Fitting a minibinder to a NifU family protein

A phenylalanine, with a proline just before it, sits on a helix of the target, a NifU family protein from Actinomycetota. The site around it includes a methionine-bearing helix, a loop and a few acidic side chains. The binder is a helical miniprotein of 90 residues. All structures and binding outcomes here are computer predictions, and none has been measured.

Target sequence, possibly one domain of the protein: MSGRRQPDIESVVSALHPFSSGLEADGYTLQVGLADGEGLCVEIVAGPEACEDCLIPKEMFTQMIVSTLDSKGLAFERVTLVYPNDRN

Starting binder sequence: MSSEKKIRIIIELVAAFAEAIGELKEGKIDAEEAKKIANKDALEMLKAIINDNDLDDDEKIEILNIIMEQYKEAAKEIKKIAEEKEEEDD

Backbone model:
Amino acid sequence: MSGRRQPDIESVVSALHPFSSGLEADGYTLQVGLADGEGLCVEIVAGPEACEDCLIPKEMFTQMIVSTLDSKGLAFERVTLVYPNDRN
Amino acid sequence: MSSEKKIRIIIELVAAFAEAIGELKEGKIDAEEAKKIANKDALEMLKAIINDNDLDDDEKIEILNIIMEQYKEAAKEIKKIAEEKEEEDD
């Protein structure tokens, strides 16, 4: 059943705040964007003093994000997590 | 579902990470392998917490953050040990 409630970026940011605040302490910024269709893109952007060893493995963080969004009724068909070293 | 469950989870994680760090100190594995072992243990615990029907959503999020913080501390310790071994090389 398609819900009438479409997740928006502000709701997703609020739901992920426990994780984003920890990332900012480590020098990373969490950015959220809607991808084509009903996908979600979560990008982790490294600041100038980012702690490279403070990022948890991508698979682990992806599952934390998906589980948290599901529990708050913000599920997406597709969630993509992008780390700073992806492609570069 | 109580404080006892959270303490048990922490103890299991700490023991698993200590085992990997011990093997790193003994030279049985390198830092990359130690991180992989810690990651696997953390991920298994995370999946168990996600599927635990006795925990409410706030409890799950709290424990997930604990798992994340414990892994970060283990990763820092692994890095520290690897750097110390390079300085004492030969």
């Amino acid at each position: 059943m398609s819900g009438r409630r479409q997740p928006d970026i502000e709701s997703v940011v609020s739901a992920l705040h426990p994780f984003s605040s920890g990332l900012e302490a480590d020098g990373y910024t969490l950015q959220v964007g809607l991808a084509d269709g009903e996908g979600l893109c979560v990008e982790i952007v490294a600041g100038p003093e980012a702690c490279e060893d403070c990022l948890i493995p991508k698979e682990m963080f992806t599952q934390m994000i998906v589980s948290t969004l599901d529990s708050k009724g913000l599920a997406f068909e597709r969630v993509t997590l992008v780390y700073p070293n992806d492609r570069n | 579902m109580s404080s006892e469950k959270k303490i048990r989870i922490i103890i299991e994680l700490v023991a698993a990470f200590a085992e990997a760090i011990g093997e790193l100190k003994e030279g049985k594995i390198d830092a990359e392998e130690a991180k992989k072992i810690a990651n696997k243990d953390a991920l298994e615990m995370l999946k168990a917490i996600i599927n635990d029907n006795d925990l409410d959503d706030d409890e799950k999020i709290e424990i997930l953050n604990i798992i994340m913080e414990q892994y970060k501390e283990a990763a820092k310790e692994i890095k520290k040990i690897a750097e110390e071994k390079e300085e004492e090389d030969d």

The binder meets the target with its second and third helices. From the second, Ala42, Leu43 and Leu46 gather around the target's Met60, while Lys35 forms a salt bridge with the target's Asp53. From the third, Leu64 and Met68 lie against the target's Met64, Asn65 meets its Phe19, and Lys72 and Lys79 pair with its Asp26 and Asp53. Each trial edits the best binder so far, called the incumbent, and is compared with it.

Trial 1 changes tyrosine 71 to leucine, and this sequence is predicted to bind about as tightly as the incumbent. The binder's Tyr71, on the third helix, rests against Pro57 in the target's loop. Leucine keeps a nonpolar surface there but gives up the ring. The variant cannot be placed reliably on the target, so its contacts cannot explain the tie. The starting design stays.

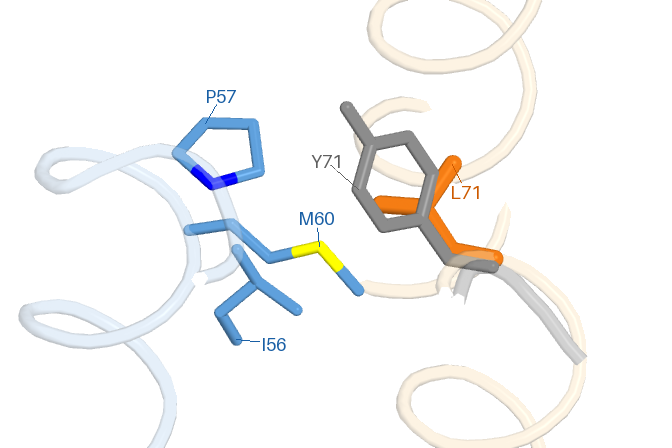
Tyrosine 71 to leucine near the target's Ile56, Pro57 and Met60, with the old side chain gray, the new one orange and target residues blue. Only one of the repeated predictions is pictured each time, with dashes for its possible hydrogen bonds; some don't hold up in repeat predictions, and the text doesn't count them.

Trial 2 combines lysine 35 to threonine with tyrosine 71 to leucine. Set against the incumbent, its predicted binding is inferior. Threonine is short and uncharged, so it cannot replace the salt bridge to the target's Asp53. Since the leucine edit alone makes little difference, losing the lysine is the likely cause, although the docking is again too uncertain to confirm why. Neither edit is kept.

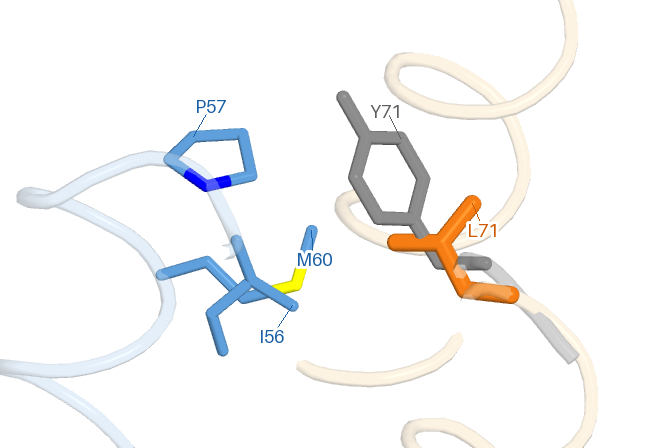
Tyrosine 71 to leucine, one of this trial's edits, beside the target's Ile56, Pro57 and Met60.

Trial 3 changes asparagine 65 to leucine, and predicted binding is greatly enhanced. The binder's Asn65 holds a polar amide against the target's Phe19, whereas leucine touches both that ring and the target's Pro18. These nonpolar neighbours offer an amide little hydrogen bonding, so a hydrocarbon side chain of similar size probably suits them better. Elsewhere, the binder's Leu46, Ile67 and Tyr71 gain contacts with the target's Gln63, Met64 and Met60, respectively. This variant becomes the incumbent.

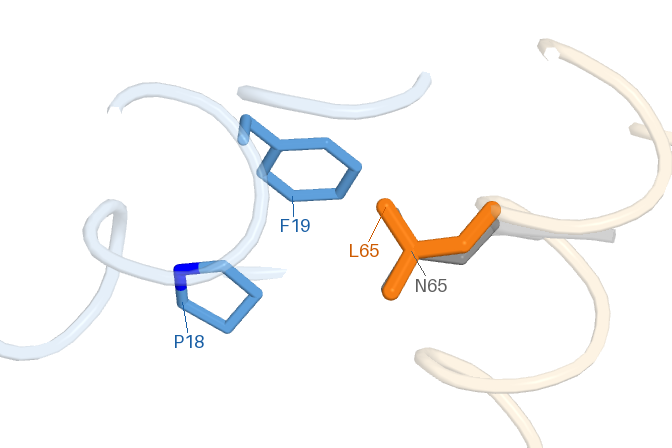
Asparagine 65 to leucine beside the target's Pro18 and Phe19.

Trial 4 changes leucine 64 to phenylalanine, and the binder is expected to bind far less tightly. Its Leu64, on the third helix, touches the target's Phe19 and Met64. The ring keeps these partners and adds the target's Ile56 and Phe61, but the whole binder shifts. Its Ile61 gains the target's Phe19, while its Leu46, Ile50 and Ile67 lose their contacts with the target's Gln63, Ser67 and Met64. With these particular neighbours, the ring seems to fit only at the expense of the surrounding interface. The edit is dropped.

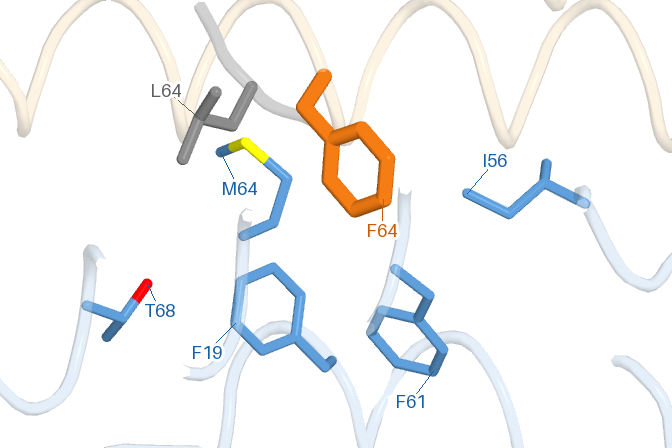
Leucine 64 to phenylalanine among the target's Phe19, Ile56, Phe61, Met64 and Thr68.

Trial 5 pairs leucine 46 to valine with lysine 76 to leucine, and the resulting sequence is predicted to bind more tightly. The smaller Val46 keeps the target's Met60 and Met64 but lets go of its Gln63. On the third helix, the binder's Lys76 only grazes the target's Cys54, and leucine likewise just brushes Cys51, Asp53 and Cys54. The binder's Ile67, Met68 and Tyr71 also lose some contact. The contacts do not explain the gain, and neither edit can be credited alone. Both carry forward.

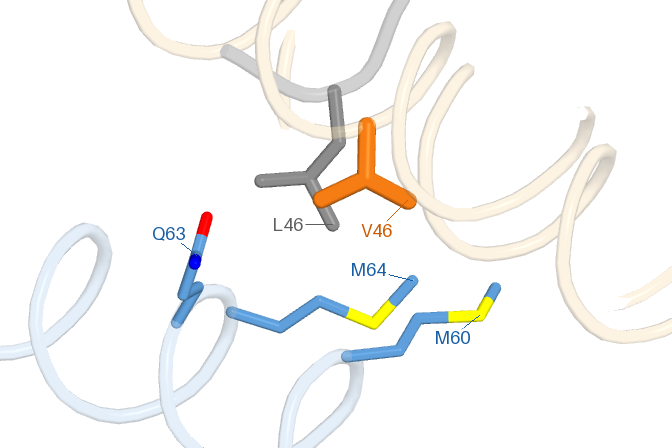
Leucine 46 to valine beside the target's Met60, Gln63 and Met64.

Trial 6 changes isoleucine 50 to lysine. Compared with the incumbent, its modelled binding is much the same. The binder's Ile50, on the second helix, touches the target's Gln63 and Ser67, and lysine retains only Ser67. Other contacts are traded, with the binder's Val46 giving up the target's Met60 and gaining its Gln63. This polar stretch of the target can apparently accommodate a flexible, charged neighbour without rewarding it. Isoleucine stays.

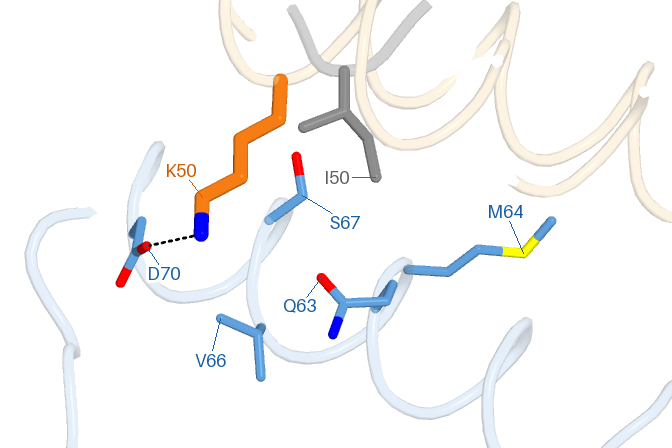
Isoleucine 50 to lysine near the target's Gln63, Met64, Val66, Ser67 and Asp70.

Trial 7 changes glutamate 32 to alanine and glutamate 87 to alanine, and predicted binding is maintained. These positions, on the binder's second and third helices, make no lasting contact with the target before or after. Removing their negative charges seems to matter little, and the incumbent is unchanged.

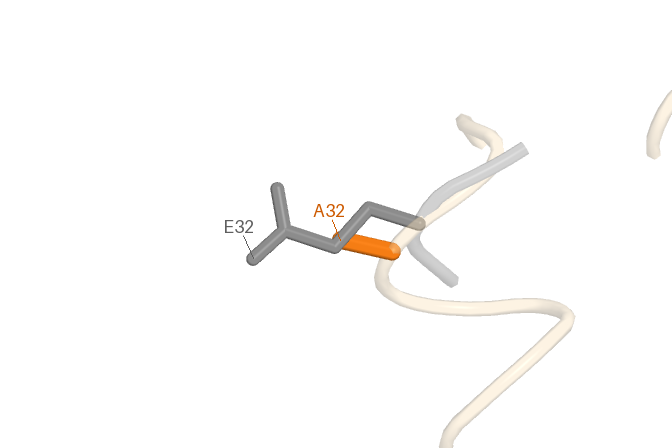
Glutamate 32 to alanine, with no target residue close enough to draw.

Trial 8 changes isoleucine 67 to leucine, and the binder is expected to bind about as tightly. Both side chains reach from the third helix to the target's Met60. They have the same volume and differ in branching, a difference that a flexible methionine can plausibly absorb. The edit is not kept.

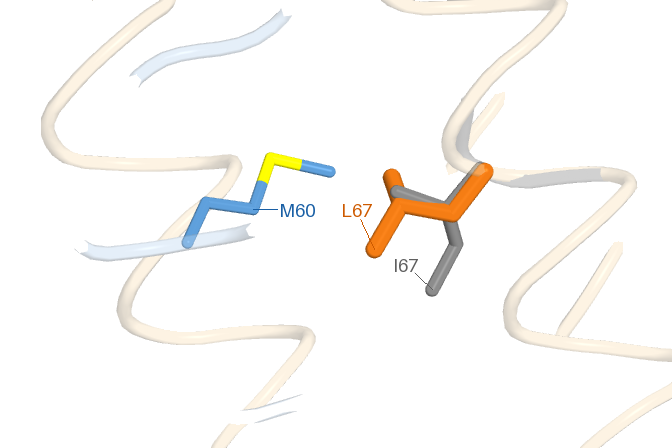
Isoleucine 67 to leucine against the target's Met60.

Trial 9 combines leucine 65 to asparagine with leucine 76 to isoleucine, giving a sequence predicted to bind far more loosely. The binder's Asn65 retains the target's Phe19 but loses its Pro18, while Ile76 makes firmer contact with the target's Cys54 than leucine does. The edits are not separated here, but the first undoes the large gain of trial 3, which makes it the likelier cause. Both are discarded.

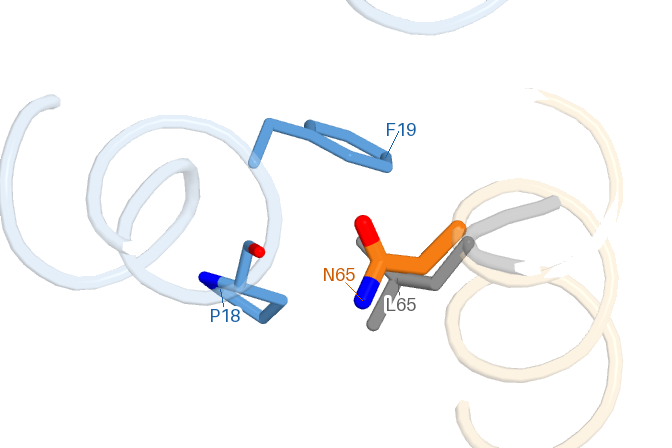
Leucine 65 to asparagine beside the target's Pro18 and Phe19.

Trial 10 changes aspartate 57 to serine, and its computed binding is hard to distinguish from the incumbent's. The binder's Asp57, early in the third helix, leans against the target's Ser71, and serine forms a hydrogen bond with that residue instead. A hydrogen bond at the edge of an interface competes with water, which may be why it adds so little. Aspartate stays.

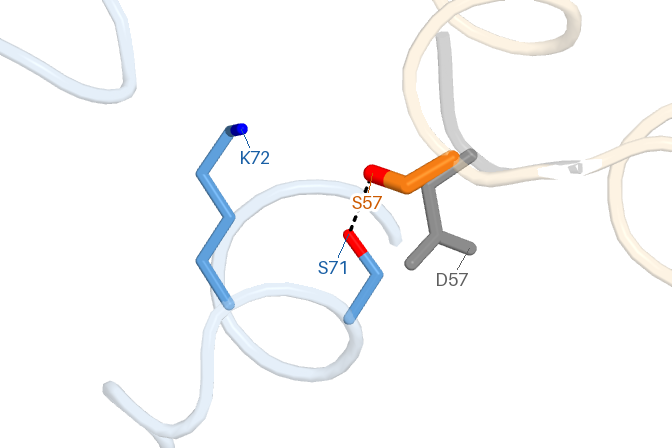
Aspartate 57 to serine near the target's Ser71 and Lys72.

Trial 11 pairs asparagine 39 to tryptophan with leucine 65 to phenylalanine, and predicted binding is sharply reduced. In the incumbent, Asn39 on the second helix touches the target's Pro57, and Leu65 covers its Pro18 and Phe19. With both rings present, no dependable bound arrangement emerges. Crowding is plausible, but there are no new contacts to inspect and no way to assign the loss to either edit. Neither is kept.

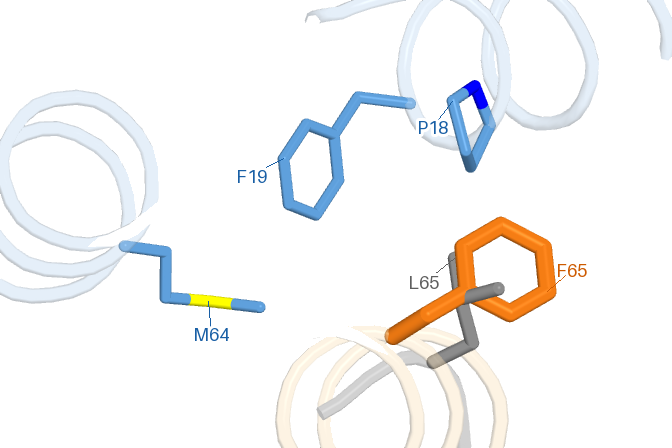
Leucine 65 to phenylalanine near the target's Pro18, Phe19 and Met64.

Trial 12 combines leucine 64 to alanine with lysine 79 to glutamine, and the binder is expected to bind far less tightly. Its Ala64 still touches the target's Met64 but no longer reaches Phe19. Its Gln79 remains against the target's Asp53 but has no charge for a salt bridge. Either lost interaction could matter, and this trial cannot apportion the cost. The incumbent stands.

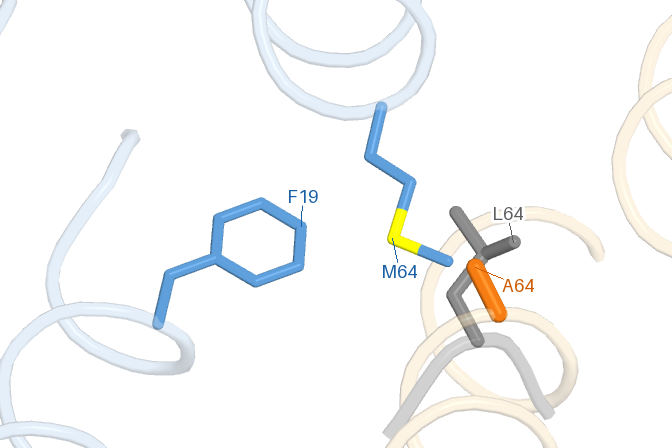
Leucine 64 to alanine beside the target's Phe19 and Met64.

Trial 13 changes isoleucine 61 to serine, and this sequence is predicted to bind more loosely. The binder's Ile61 spans from the third helix to the target's Pro18 and Thr68, whereas serine only skims Thr68. The binder's Leu43 also loses touch with the target's Glu59. A small polar side chain probably leaves nonpolar surface uncovered here, much as asparagine does at position 65. Isoleucine is retained.

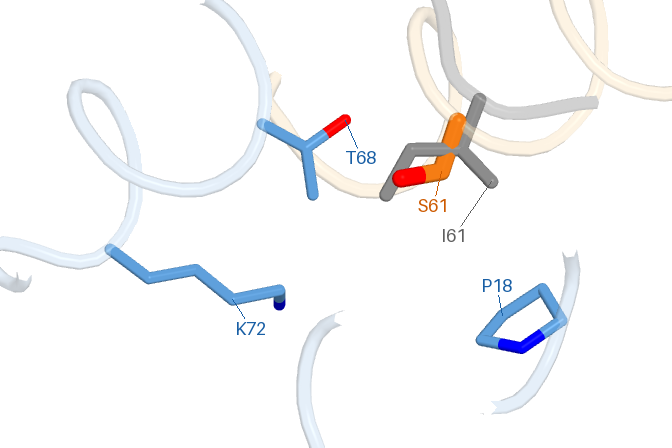
Isoleucine 61 to serine near the target's Pro18, Thr68 and Lys72.

Trial 14 changes leucine 64 to tryptophan. Set against the incumbent, its predicted binding is about equal. Tryptophan keeps the target's Phe19 and Met64 and extends to its Ser67, while the binder's Ile61 gains contact with Phe19. Size alone therefore seems an inadequate explanation for trial 4. The incumbent now carries Val46 and Leu76, and the smaller valine may leave more room for a ring. The edit is not adopted.

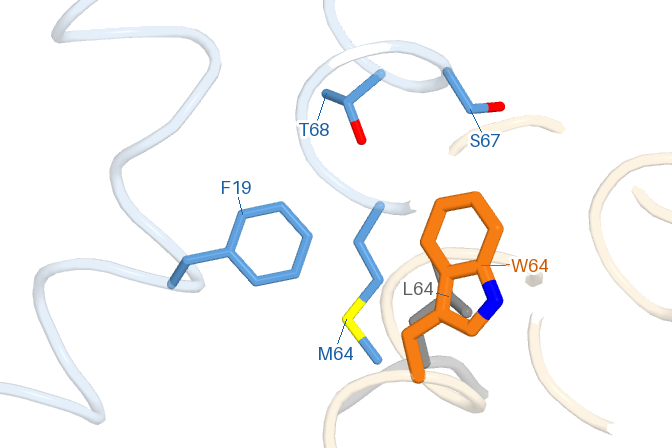
Leucine 64 to tryptophan among the target's Phe19, Met64, Ser67 and Thr68.

Trial 15 pairs leucine 64 to phenylalanine with methionine 68 to isoleucine, and predicted binding is enhanced. The binder's Phe64 keeps the target's Phe19 and Met64 and adds Ser67, without the contacts to Ile56 and Phe61 seen in trial 4. Its Ile68 has the same target partners as the methionine: Phe19, Ile56 and Met64. The binder's Ile67 and Tyr71 regain the target's Met64 and Met60. The different outcome for phenylalanine suggests that its fit depends on its neighbours, but positions 46, 68 and 76 all differ from trial 4, so no single edit earns the credit. This variant becomes the incumbent.

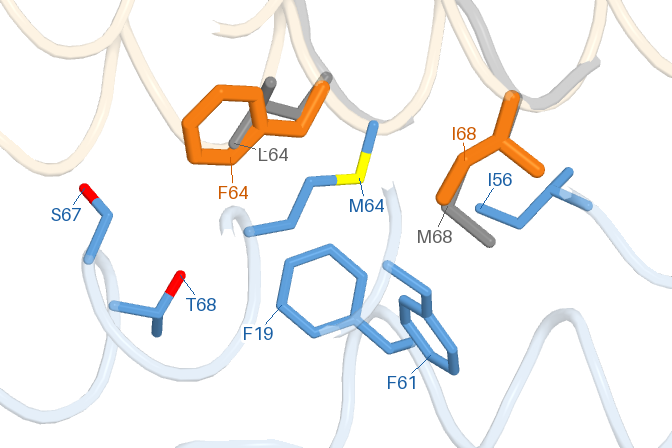
Methionine 68 to isoleucine and leucine 64 to phenylalanine among the target's Phe19, Ile56, Phe61, Met64, Ser67 and Thr68.

Trial 16 combines asparagine 39 to phenylalanine with aspartate 89 to asparagine, and the binder is expected to bind about as tightly. Its Phe39 touches the target's Pro57 just as asparagine does, and position 89, at the binder's far end, makes no stable contact in either form. Aromatic rings often pair well with proline, but this one finds no additional partner. Neither edit is kept.

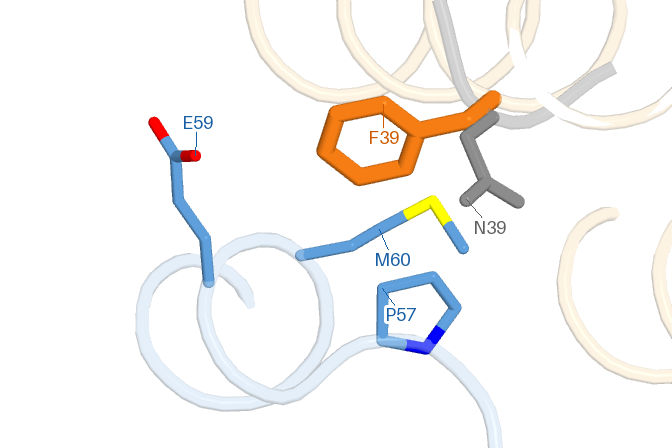
Asparagine 39 to phenylalanine near the target's Pro57, Glu59 and Met60.

Trial 17 changes aspartate 41 to isoleucine, and the sequence is predicted to bind with essentially unchanged tightness. Although position 41 lies on the binder's second helix, neither side chain holds a contact with the target. The added nonpolar surface presumably has nothing there to cover, and the incumbent stays.

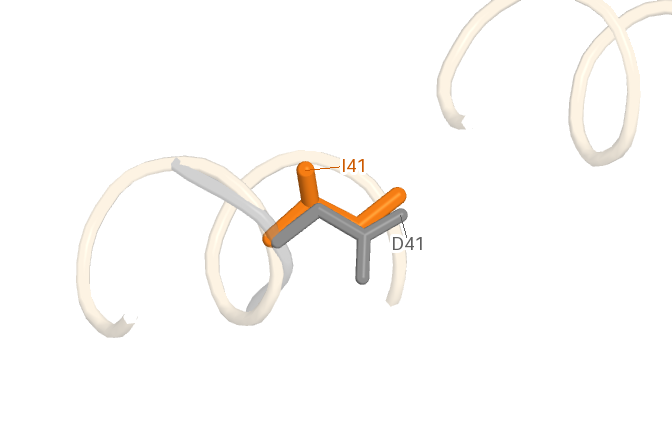
Aspartate 41 to isoleucine, with no target residue near enough to draw.

The best design overall comes from trial 15. It carries Val46, Phe64, Leu65, Ile68 and Leu76, has a confidently modelled interface, and is predicted to bind far better than the starting design.

Final binder sequence: MSSEKKIRIIIELVAAFAEAIGELKEGKIDAEEAKKIANKDALEMVKAIINDNDLDDDEKIEIFLIIIEQYKEAALEIKKIAEEKEEEDD

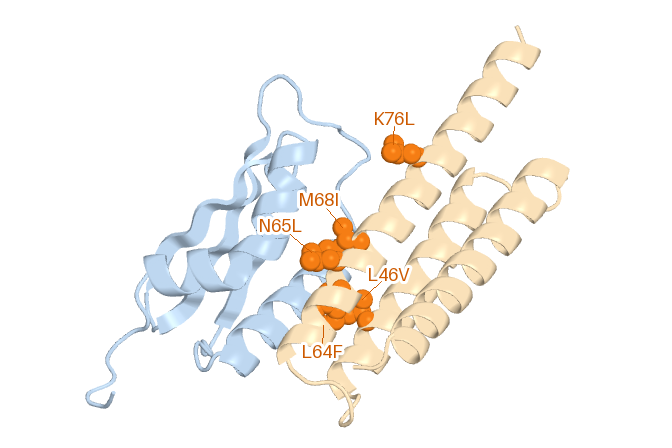
The final complex, with the target pale blue, the binder pale orange and side chains that differ from the start shown as orange spheres.

The predictions favor a binder that covers the target's Pro18, Phe19 and Met64 with well-fitted nonpolar side chains. The clearest preferences are leucine over asparagine at binder position 65 and isoleucine over serine at 61. Phe64 and Ile68 are favored together in a binder that already has Val46 and Leu76. Around the target's Met60, the best design places Ala42, Leu43, Val46, Ile67 and Tyr71. Its Lys72 and Lys79 complement the target's Asp26 and Asp53, and Lys35 also seems worth retaining, though neither 72 nor 79 is tested alone.

The predictions argue against small polar residues at binder positions 61 and 65, and against adding a ring at 64 without regard to its neighbours. They also disfavor Ala64 combined with Gln79, and Trp39 combined with Phe65. The substitutions tried at the margins, at 50 and 57, or away from the target, at 32, 41 and 87, make little predicted difference. What this target appears to reward is a snug nonpolar patch whose side chains fit one another as well as the target.